Fitting an antibody to a strand edge and a helix

An exposed strand edge offers backbone groups that need hydrogen-bond partners, while a helix beside it can mix greasy side chains with charged ones. An antibody fragment (Fv) faced both kinds of surface at this site on an HK97 gp10 family phage protein from Nitrososphaerota. All structures and changes in binding described here were computed, and none was measured in the laboratory.

Target sequence: MKGLDDELGPLLNKLEKKIKRRRLEKNKRKEMELVPEKGFSEICEKIILPVMVEYKKFLETKEESVLLNCAIEKSQQLVKGITFELKDSNPISNYRARRITFFPRDGRVHIFEEGTLGDAHPIEASYAKNEITEELVRKRLTGLIKEYVDKLLNSLK

Starting binder: VH: QVQLLESGGKLVKPGGSLRLSCAASGFTFGNRNMIWIRQAPGKGLEWISYINGDGSETIYADSLMGRFTISRDNAKNSLYLQMNSLRTEDTAVYYCARESGTSSDNWITINLGLHWGQGTLVTVSS VL: DIVMTQSPLSLPVTPGEPASISCRSSQSLLVNNVFNAFEWYLQKPGQSPQLLIYLATYRDSGVPDRFSGSGSGTDFTLKISRVEAEDAGVYYCMQSLEHPYTFGGGTKVEIK

In silico complex, binder last:
């Protein structure tokens, strides 16, 4: 797409990316089908959240926007998942946003790391509850940030 | 760094109207929920209004009785409070404040506190 | 609305001595057994409020370690291990569980 794409492409790409992102985000949350399990809230409180807060505070000193969210059951006092999301502050280029979710399933803790639109290689892993350590969470968040930075650097070429 | 600067506070007669502005800088304004909080002279803090990032959801304190309207212009990085039918009890310093994130559906944002502006004084007196 | 009850209302303190401020909420602020939606703010004379503690126990950046928050559910405490002159002002607790966010009535800390 040479002449017309150069002139109109940016606007059409912006629209297409926004539409695709909304569809992907809605579908991903439905596909996970998060369910609470005993013991996960304590892992979040004692291990995952403290590390996530530390990383969020650090990244915000570098003007990076971070969202921390819990998935809840409205009628229950249990958490179904906890996320750390690096948001791209530029709405047009939001494809660089990265998100990592910790959630319980079948007595284990699953970790799902994803980009925004059309991330062909999401990262999934599962661990026994006692394998969720501060060191593991730090390693996963550091990896998330490195991938985010790598994508940002490549987009500036 | 993050900065919020309120403006537009002045002396207004009872029954009058006034529009406050809050200029934001140092962060992506359109991604953040914003609130107005006021403090009457020598009194405590009172939350008065909320607007989410894209402006699709607004909430007001019951005590305002429909007299105030919160709005935002994300292209101008600005938050507004339109105040109508002002009363002497509306005399206060008005602060805008930024929440740490947003919530949607069954997801609750883990808030790490508010960032406050400097405040602007509204005086309602005859 | 969630009612926040703060005590004492006034707290004169000798420099170098400890101080303790209590806040009680009318309902639990503990979210899904993970965190408390609760904050402490300091408003120094002539200034806007500034964040001290979030999630009940986490100090904001730049807040001295003489400040500590504790508590969970409905009962929360802010402690200052050794009060300094710059700590004077009005301390407010706030719940951030649901809108409207509500504040305690304030505790005026005065250095004697």
């Amino acid at each position: 797409m040479k002449g017309l794409d150069d002139e109109l492409g940016p606007l059409l790409n912006k629209l297409e990316k926004k539409i695709k992102r909304r569809r992907l985000e809605k579908n991903k949350r439905k596909e996970m089908e998060l369910v609470p399990e005993k013991g996960f809230s304590e892992i979040c409180e004692k291990i995952i959240l403290p590390v996530m807060v530390e990383y969020k505070k650090f990244l915000e000193t570098k003007e990076e926007s971070v969202l921390l969210n819990c998935a809840i059951e409205k009628s229950q006092q249990l958490v179904k998942g906890i996320t750390f999301e690096l948001k791209d502050s530029n709405p047009i280029s939001n494809y660089r946003a990265r998100r990592i979710t910790f959630f319980p399933r079948d007595g284990r803790v699953h970790i799902f790391e994803e980009g925004t639109l059309g991330d062909a290689h999401p990262i999934e892993a599962s661990y026994a509850k006692n394998e969720i350590t501060e060191e593991l969470v730090r390693k996963r968040l550091t990896g998330l940030i490195k991938e985010y930075v790598d994508k940002l650097l490549n987009s500036l070429k | 760094q993050v900065q919020l600067l309120e403006s537009g506070g002045k002396l207004v007669k009872p029954g009058g109207s006034l529009r406050l502005s809050c200029a934001a800088s140092g962060f992506t304004f359109g991604n953040r929920n914003m609130i107005w909080i006021r403090q009457a002279p020598g009194k405590g803090l009172e939350w008065i209004s909320y607007i989410n990032g894209d402006g699709s959801e607004t909430i007001y304190a019951d005590s305002l009785m429909g007299r105030f309207t919160i709005s935002r212009d994300n292209a101008k990085n600005s938050l507004y409070l339109q105040m109508n039918s002002l009363r002497t009890e509306d005399t206060a310093v008005y602060y805008c404040a930024r929440e740490s994130g947003t919530s949607s559906d069954n997801w609750i944002t883990i808030n790490l506190g508010l960032h406050w502006g400097q405040g602007t004084l509204v005086t309602v007196s005859s | 609305d969630i009612v926040m009850t703060q005590s004492p209302l006034s707290l004169p303190v000798t420099p170098g001595e400890p101080a303790s401020i209590s806040c009680r909420s009318s309902q639990s602020l503990l979210v899904n057994n993970v965190f408390n939606a609760f904050e402490w703010y300091l408003q120094k004379p002539g200034q806007s409020p500034q964040l001290l503690i979030y999630l009940a126990t986490y100090r904001d950046s730049g807040v001295p370690d003489r400040f500590s928050g504790s508590g969970s559910g409905t009962d929360f405490t802010l402690k200052i291990s050794r009060v300094e002159a710059e700590d004077a002002g009005v301390y407010y607790c706030m719940q951030s569980l649901e809108h409207p966010y509500t504040f305690g009535g304030g505790t005026k800390v005065e250095i004697k």

Residues marked HC (heavy chain) or LC (light chain) belong to the binder, and unmarked ones to the target. Numbering is sequential along each chain. Initially, the third HC loop ran along the strand from Leu68 to Ile72, while the LC met the helical surface from Ser41 to Lys57. Each round made one swap in the parent, the best design up to that point.

Round 1 put tyrosine in place of HC Asn106, whose backbone was hydrogen-bonded to that of Ile72. The predicted consequence for binding was negligible, and the parent stayed. The tyrosine lost that bond but bonded to the Glu31 backbone and lay against Glu31, Ala71 and Lys80, perhaps an even exchange.

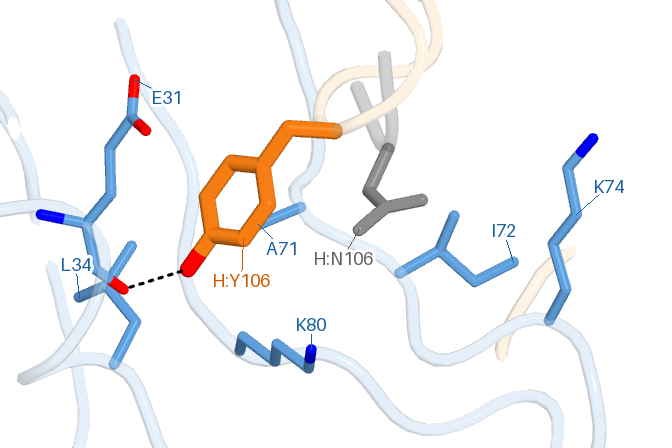
Tyrosine in place of HC Asn106 near Glu31, Ala71, Ile72 and Lys80, with the old side chain gray, the new one orange and target residues blue. In every panel, a dashed line is a polar contact in that particular model; the description keeps to bonds found in a majority of the models.

Round 2 tried arginine in place of HC Ile110, which nestled against Leu49, Leu68 and Cys70 and bonded backbone to backbone with Leu68. With arginine there, the complex was expected to be far less stable. No reliable arrangement emerged, plausibly because a charge was costly to bury in this greasy patch.

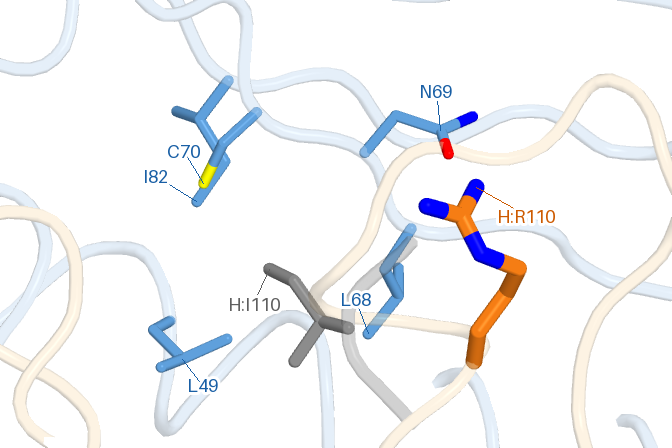
Arginine in place of HC Ile110, overlaid on the parent's pose near Leu49, Leu68 and Cys70.

In round 3 it was tryptophan in place of LC Tyr54, a framework residue resting on Val53 and Lys57. Predicted binding worsened, and the binder's placement became uncertain. The larger ring system may have fitted poorly against the helix.

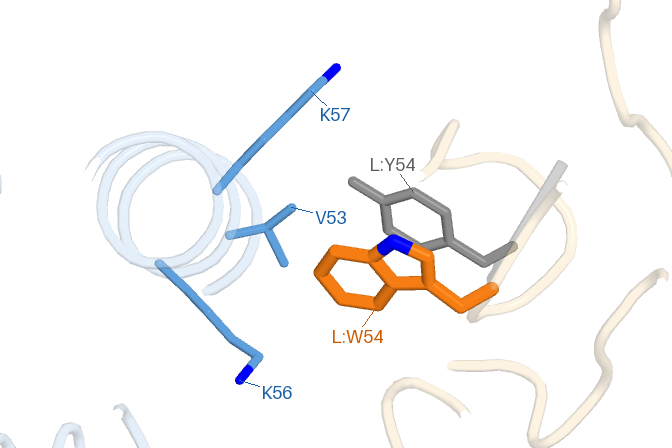
Tryptophan in place of LC Tyr54, with Val53, Lys56 and Lys57.

Round 4 introduced tyrosine in place of HC Ile108, which touched Ile72 and paired its backbone with Cys70. In this binder, the swap boosted modelled binding, and the variant became the parent. The backbone bond survived, but the Ile72 contact lapsed, as did that of HC Ile110 with Leu49. Tyrosine suits extended strands, though the contacts did not explain the gain.

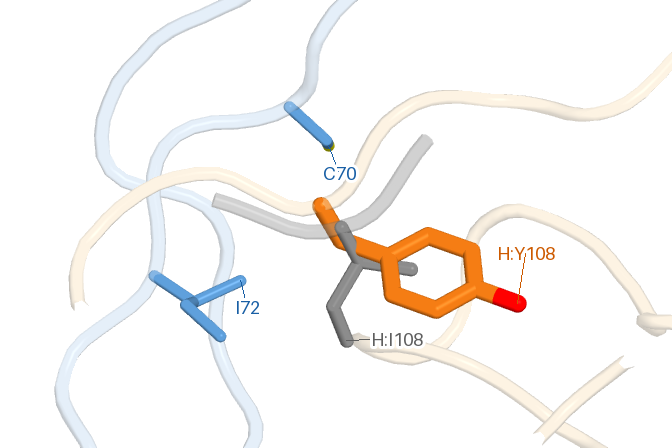
Tyrosine in place of HC Ile108, with Cys70 and Ile72.

Round 5 set glutamate in place of HC Leu112, which leaned on Lys56 and Lys57. The prediction was that this strongly disfavored complex formation, and no dependable structure resulted. An acid beside lysines might seem attractive, but lysine has a long hydrocarbon stem, and the leucine had probably been covering those stems.

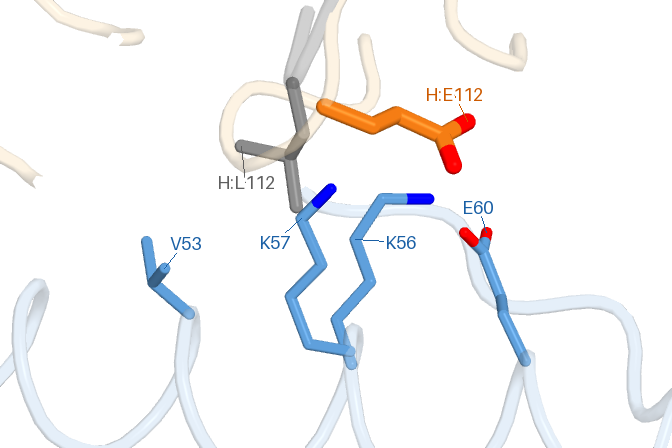
Glutamate in place of HC Leu112, overlaid on the parent's pose near Val53, Lys56, Lys57 and Glu60.

Round 6 used glutamine in place of HC Asp105, which only grazed Lys74. The variant underperformed the parent in computed binding. Glutamine found no lasting partner, and HC Arg32 came close to the like-charged Lys56. The aspartate may have supplied a useful attraction to Lys74 even without firm contact.

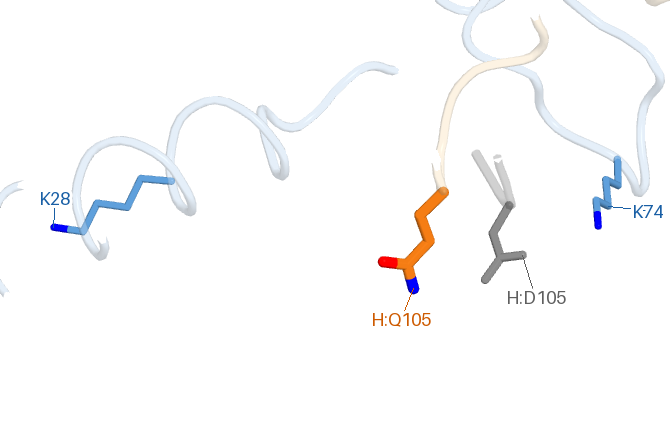
Glutamine in place of HC Asp105, with Lys28 and Lys74.

Round 7 put valine in place of HC Arg32, whose original salt bridge to Glu60 had by then faded to a light touch. The predicted effect was essentially nil, and the parent was retained. Valine made no consistent contact, suggesting that the arginine had contributed little on balance.

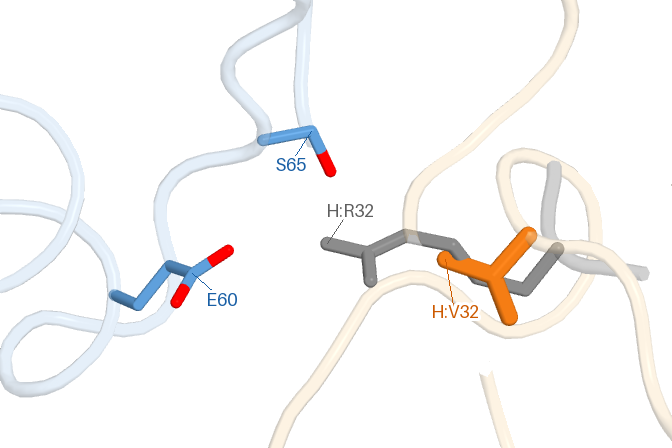
Valine in place of HC Arg32, with Glu60 and Ser65.

Round 8 tried tyrosine in place of HC Trp107, which spread over Asn69, Cys70, Ala71 and Thr83. Given this swap, the complex was expected to be more stable, and it joined HC Tyr108 in a new parent. The tyrosine kept only Asn69 and Ala71, while LC Asn32 gained contact with Gln77. A smaller ring may have let the neighboring loops settle more comfortably.

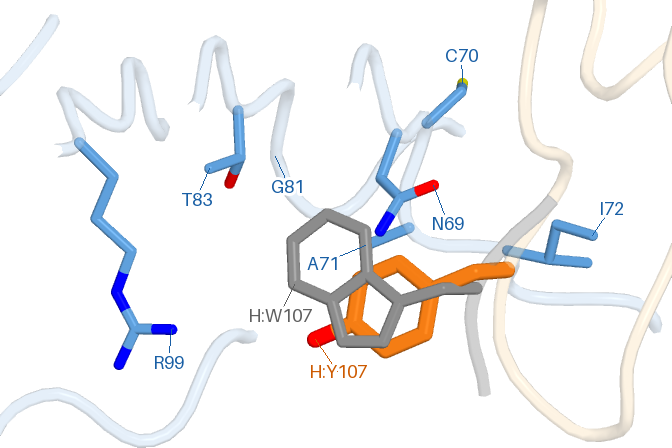
Tyrosine in place of HC Trp107, with Asn69, Cys70, Ala71 and Thr83.

In round 9 it was valine in place of LC Leu55, which brushed Val53. Modelled binding worsened sharply. Valine held no contact, and the binder shifted, making new contacts elsewhere but losing the bonds from HC Asn106 to Ile72 and from LC Asn32 to Leu78. The leucine may have helped position the surrounding loops.

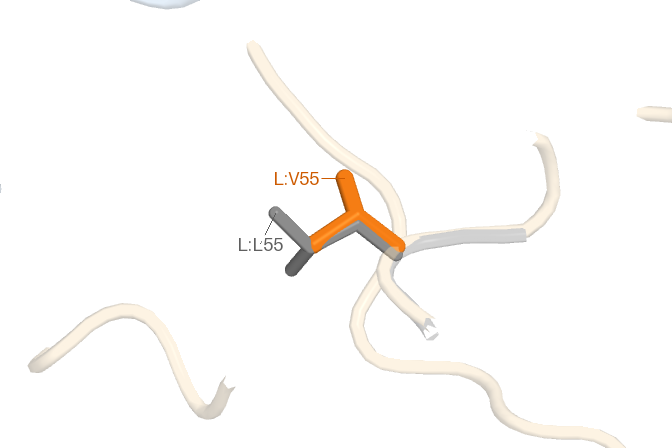
Valine in place of LC Leu55, with the parent overlaid on the variant's pose and no target residue near enough to draw.

Round 10 introduced glutamine in place of LC Val34, which sat among Ser41, Cys44, Glu45 and Val79. This greatly reduced predicted binding and left the complex without a trustworthy model. A longer, polar side chain was probably ill suited to so snug and partly nonpolar a hollow.

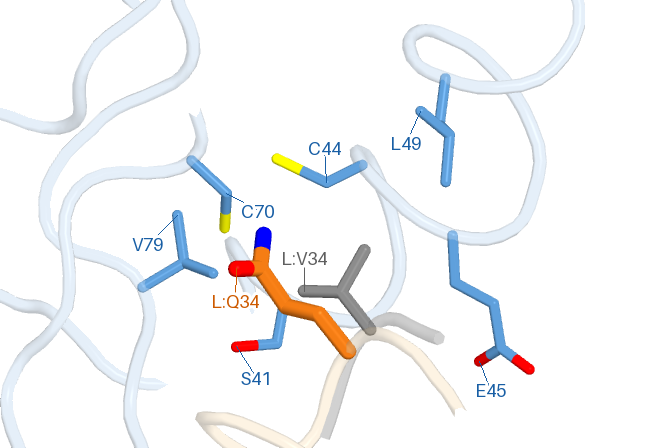
Glutamine in place of LC Val34, overlaid on the parent's pose near Ser41, Cys44, Glu45 and Val79.

Round 11 set tyrosine in place of LC Asn32. The asparagine touched Ile72, Gln77 and Leu78, bonded to the backbones of Glu73 and Leu78, and reached Ser41 through its own backbone. By computation, the swap strongly disfavored the complex. Tyrosine kept the Ser41 bond and lay against Ile72 and Val79, but the other bonds vanished, as did that from LC Asn33 to Gln77. The ring may have crowded this corner.

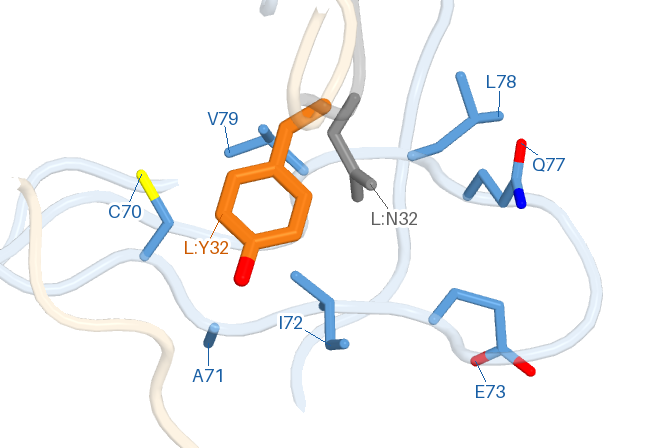
Tyrosine in place of LC Asn32, with Ile72, Glu73, Gln77, Leu78 and Val79.

Round 12 used arginine in place of LC Tyr54, which in this parent rested on Val53. The variant fell far below the parent in predicted binding and could not be placed with confidence. Repulsion from Lys57 may have contributed, but since tryptophan had also lost ground, the position seemed to need tyrosine's particular size and shape.

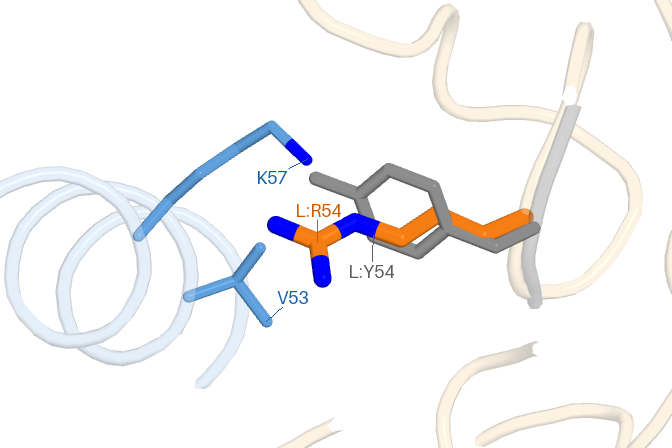
Arginine in place of LC Tyr54, overlaid on the parent's pose near Val53 and Lys57.

Round 13 put valine in place of HC Asn106, still paired through its backbone with Ile72. The computed consequence was a loss of binding. Valine merely skimmed Glu31 and Cys70 to Ile72, and LC Asn32 lost its bond to Leu78. Like the earlier tyrosine, valine gave up the Ile72 bond, but it apparently offered too little in return.

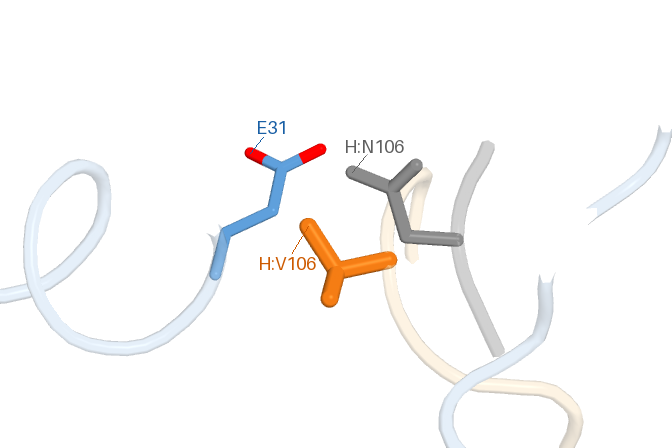
Valine in place of HC Asn106, with Glu31.

Round 14 tried tyrosine in place of LC Leu30, which lay only loosely against Gln77. The complex was expected to be about as stable as before, so the parent stood. The tyrosine touched Glu45 and hydrogen-bonded to it, but losses elsewhere, including the bond from HC Asn106 to Ile72, may have cancelled the benefit.

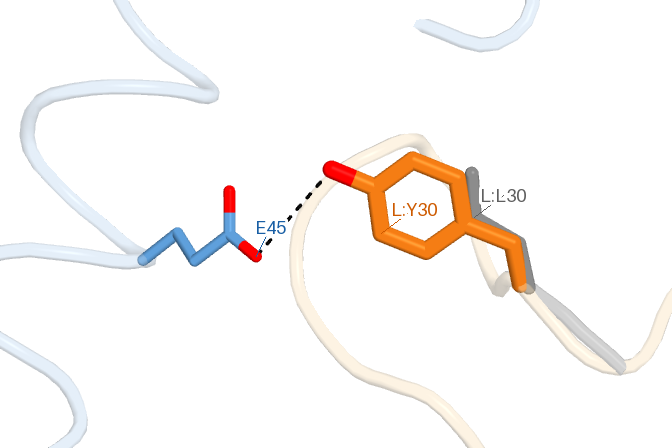
Tyrosine in place of LC Leu30 near Glu45, with the parent overlaid on the variant's pose.

In round 15 it was isoleucine in place of HC Thr109, which hydrogen-bonded to Asn69. Predicted binding worsened. Isoleucine scarcely met Asn69, and the bonds from HC Asn31 to Ser65 and from LC Asn32 to Leu78 also disappeared. Both side chains branch near the backbone, so the missing hydroxyl was a likely cause.

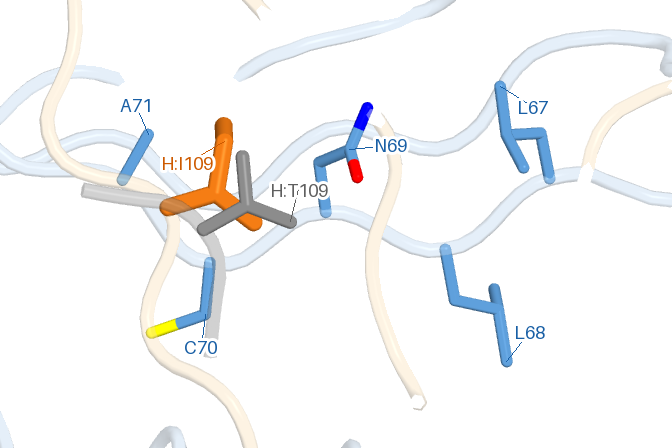
Isoleucine in place of HC Thr109, with the strand from Leu67 to Ala71.

Round 16 introduced tryptophan in place of HC Asn111, which made glancing contact with Lys56. The swap reduced modelled binding severely. Tryptophan formed no persistent contact, leaving the cause unclear, although its bulk could have distorted the loop between HC Ile110 and HC Leu112.

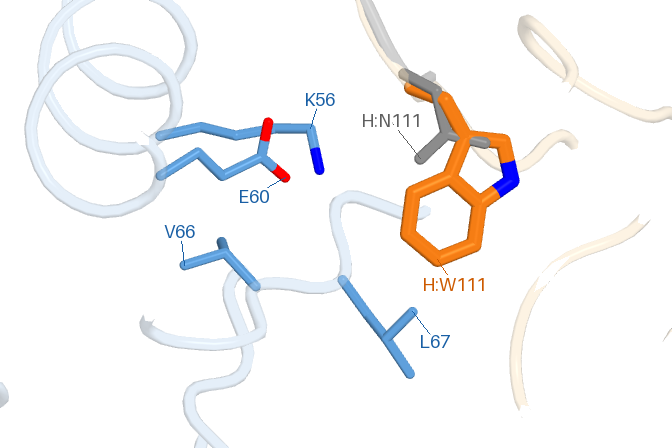
Tryptophan in place of HC Asn111, with Lys56, Glu60, Val66 and Leu67.

Round 17 set glycine in place of LC Asn32, which touched Ile72, Gln77 and Leu78 and bonded to Ser41, Glu73 and Leu78. The swap was predicted to favor complex formation and was carried forward. Glycine made only faint contacts, but LC Val31 and HC Tyr108 now met Ile72, and HC Ile110 regained Leu49, while a few LC contacts lapsed. Taken with the tyrosine result, this suggested that room or backbone flexibility mattered more here than the asparagine's hydrogen bonds.

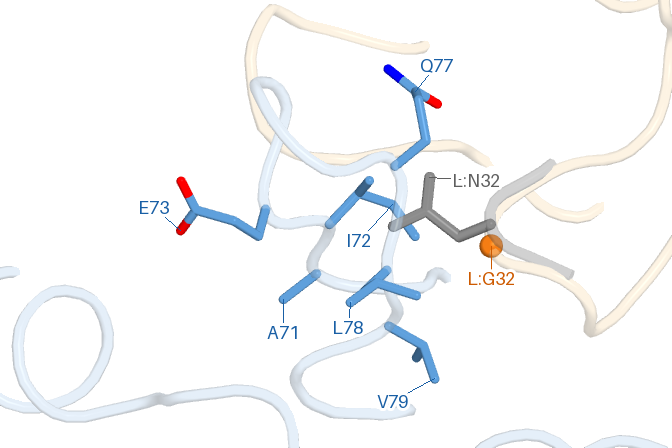
Glycine in place of LC Asn32, with Ile72, Glu73, Gln77, Leu78 and Val79.

The best design overall therefore carried HC Tyr107, HC Tyr108 and LC Gly32. Its interface was modelled with confidence, and its predicted binding far exceeded that of the starting binder.

Final binder: VH: QVQLLESGGKLVKPGGSLRLSCAASGFTFGNRNMIWIRQAPGKGLEWISYINGDGSETIYADSLMGRFTISRDNAKNSLYLQMNSLRTEDTAVYYCARESGTSSDNYYTINLGLHWGQGTLVTVSS VL: DIVMTQSPLSLPVTPGEPASISCRSSQSLLVGNVFNAFEWYLQKPGQSPQLLIYLATYRDSGVPDRFSGSGSGTDFTLKISRVEAEDAGVYYCMQSLEHPYTFGGGTKVEIK

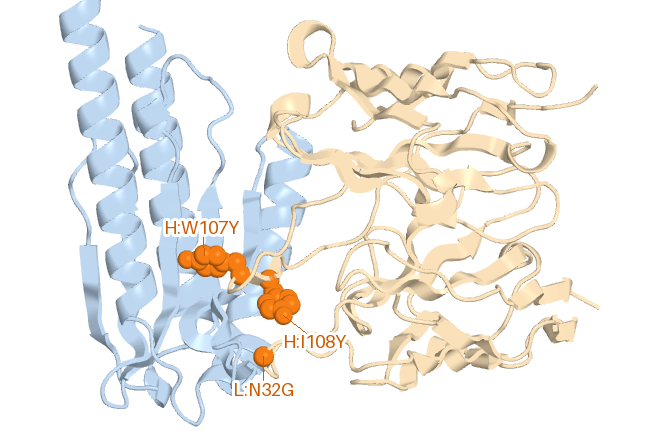
The final complex, with the target pale blue, the binder pale orange and the side chains that differ from the start as orange spheres.

Along the target's strand, the predictions favored backbone pairing of HC Asn106, Tyr108 and Ile110 with Ile72, Cys70 and Leu68. They preferred tyrosine at HC 107 and 108, a hydroxyl at HC 109 for Asn69, and an acid at HC 105 near Lys74. The helical surface and its border with the strand suited nonpolar side chains: HC Ile110 by Leu49, HC Leu112 over Val53 and the lysine stems, and LC Val34 by Cys44 and Val79. LC 54 did best as tyrosine, LC 55 as leucine and LC 32 as glycine, while HC 32 and LC 30 each tolerated a change.

The predictions argued against charge at HC 110, HC 112 or LC 54, a long polar side chain at LC 34, and added bulk at LC 32, LC 54 or HC 111. They also cautioned against assuming that a residue with little target contact could be changed freely.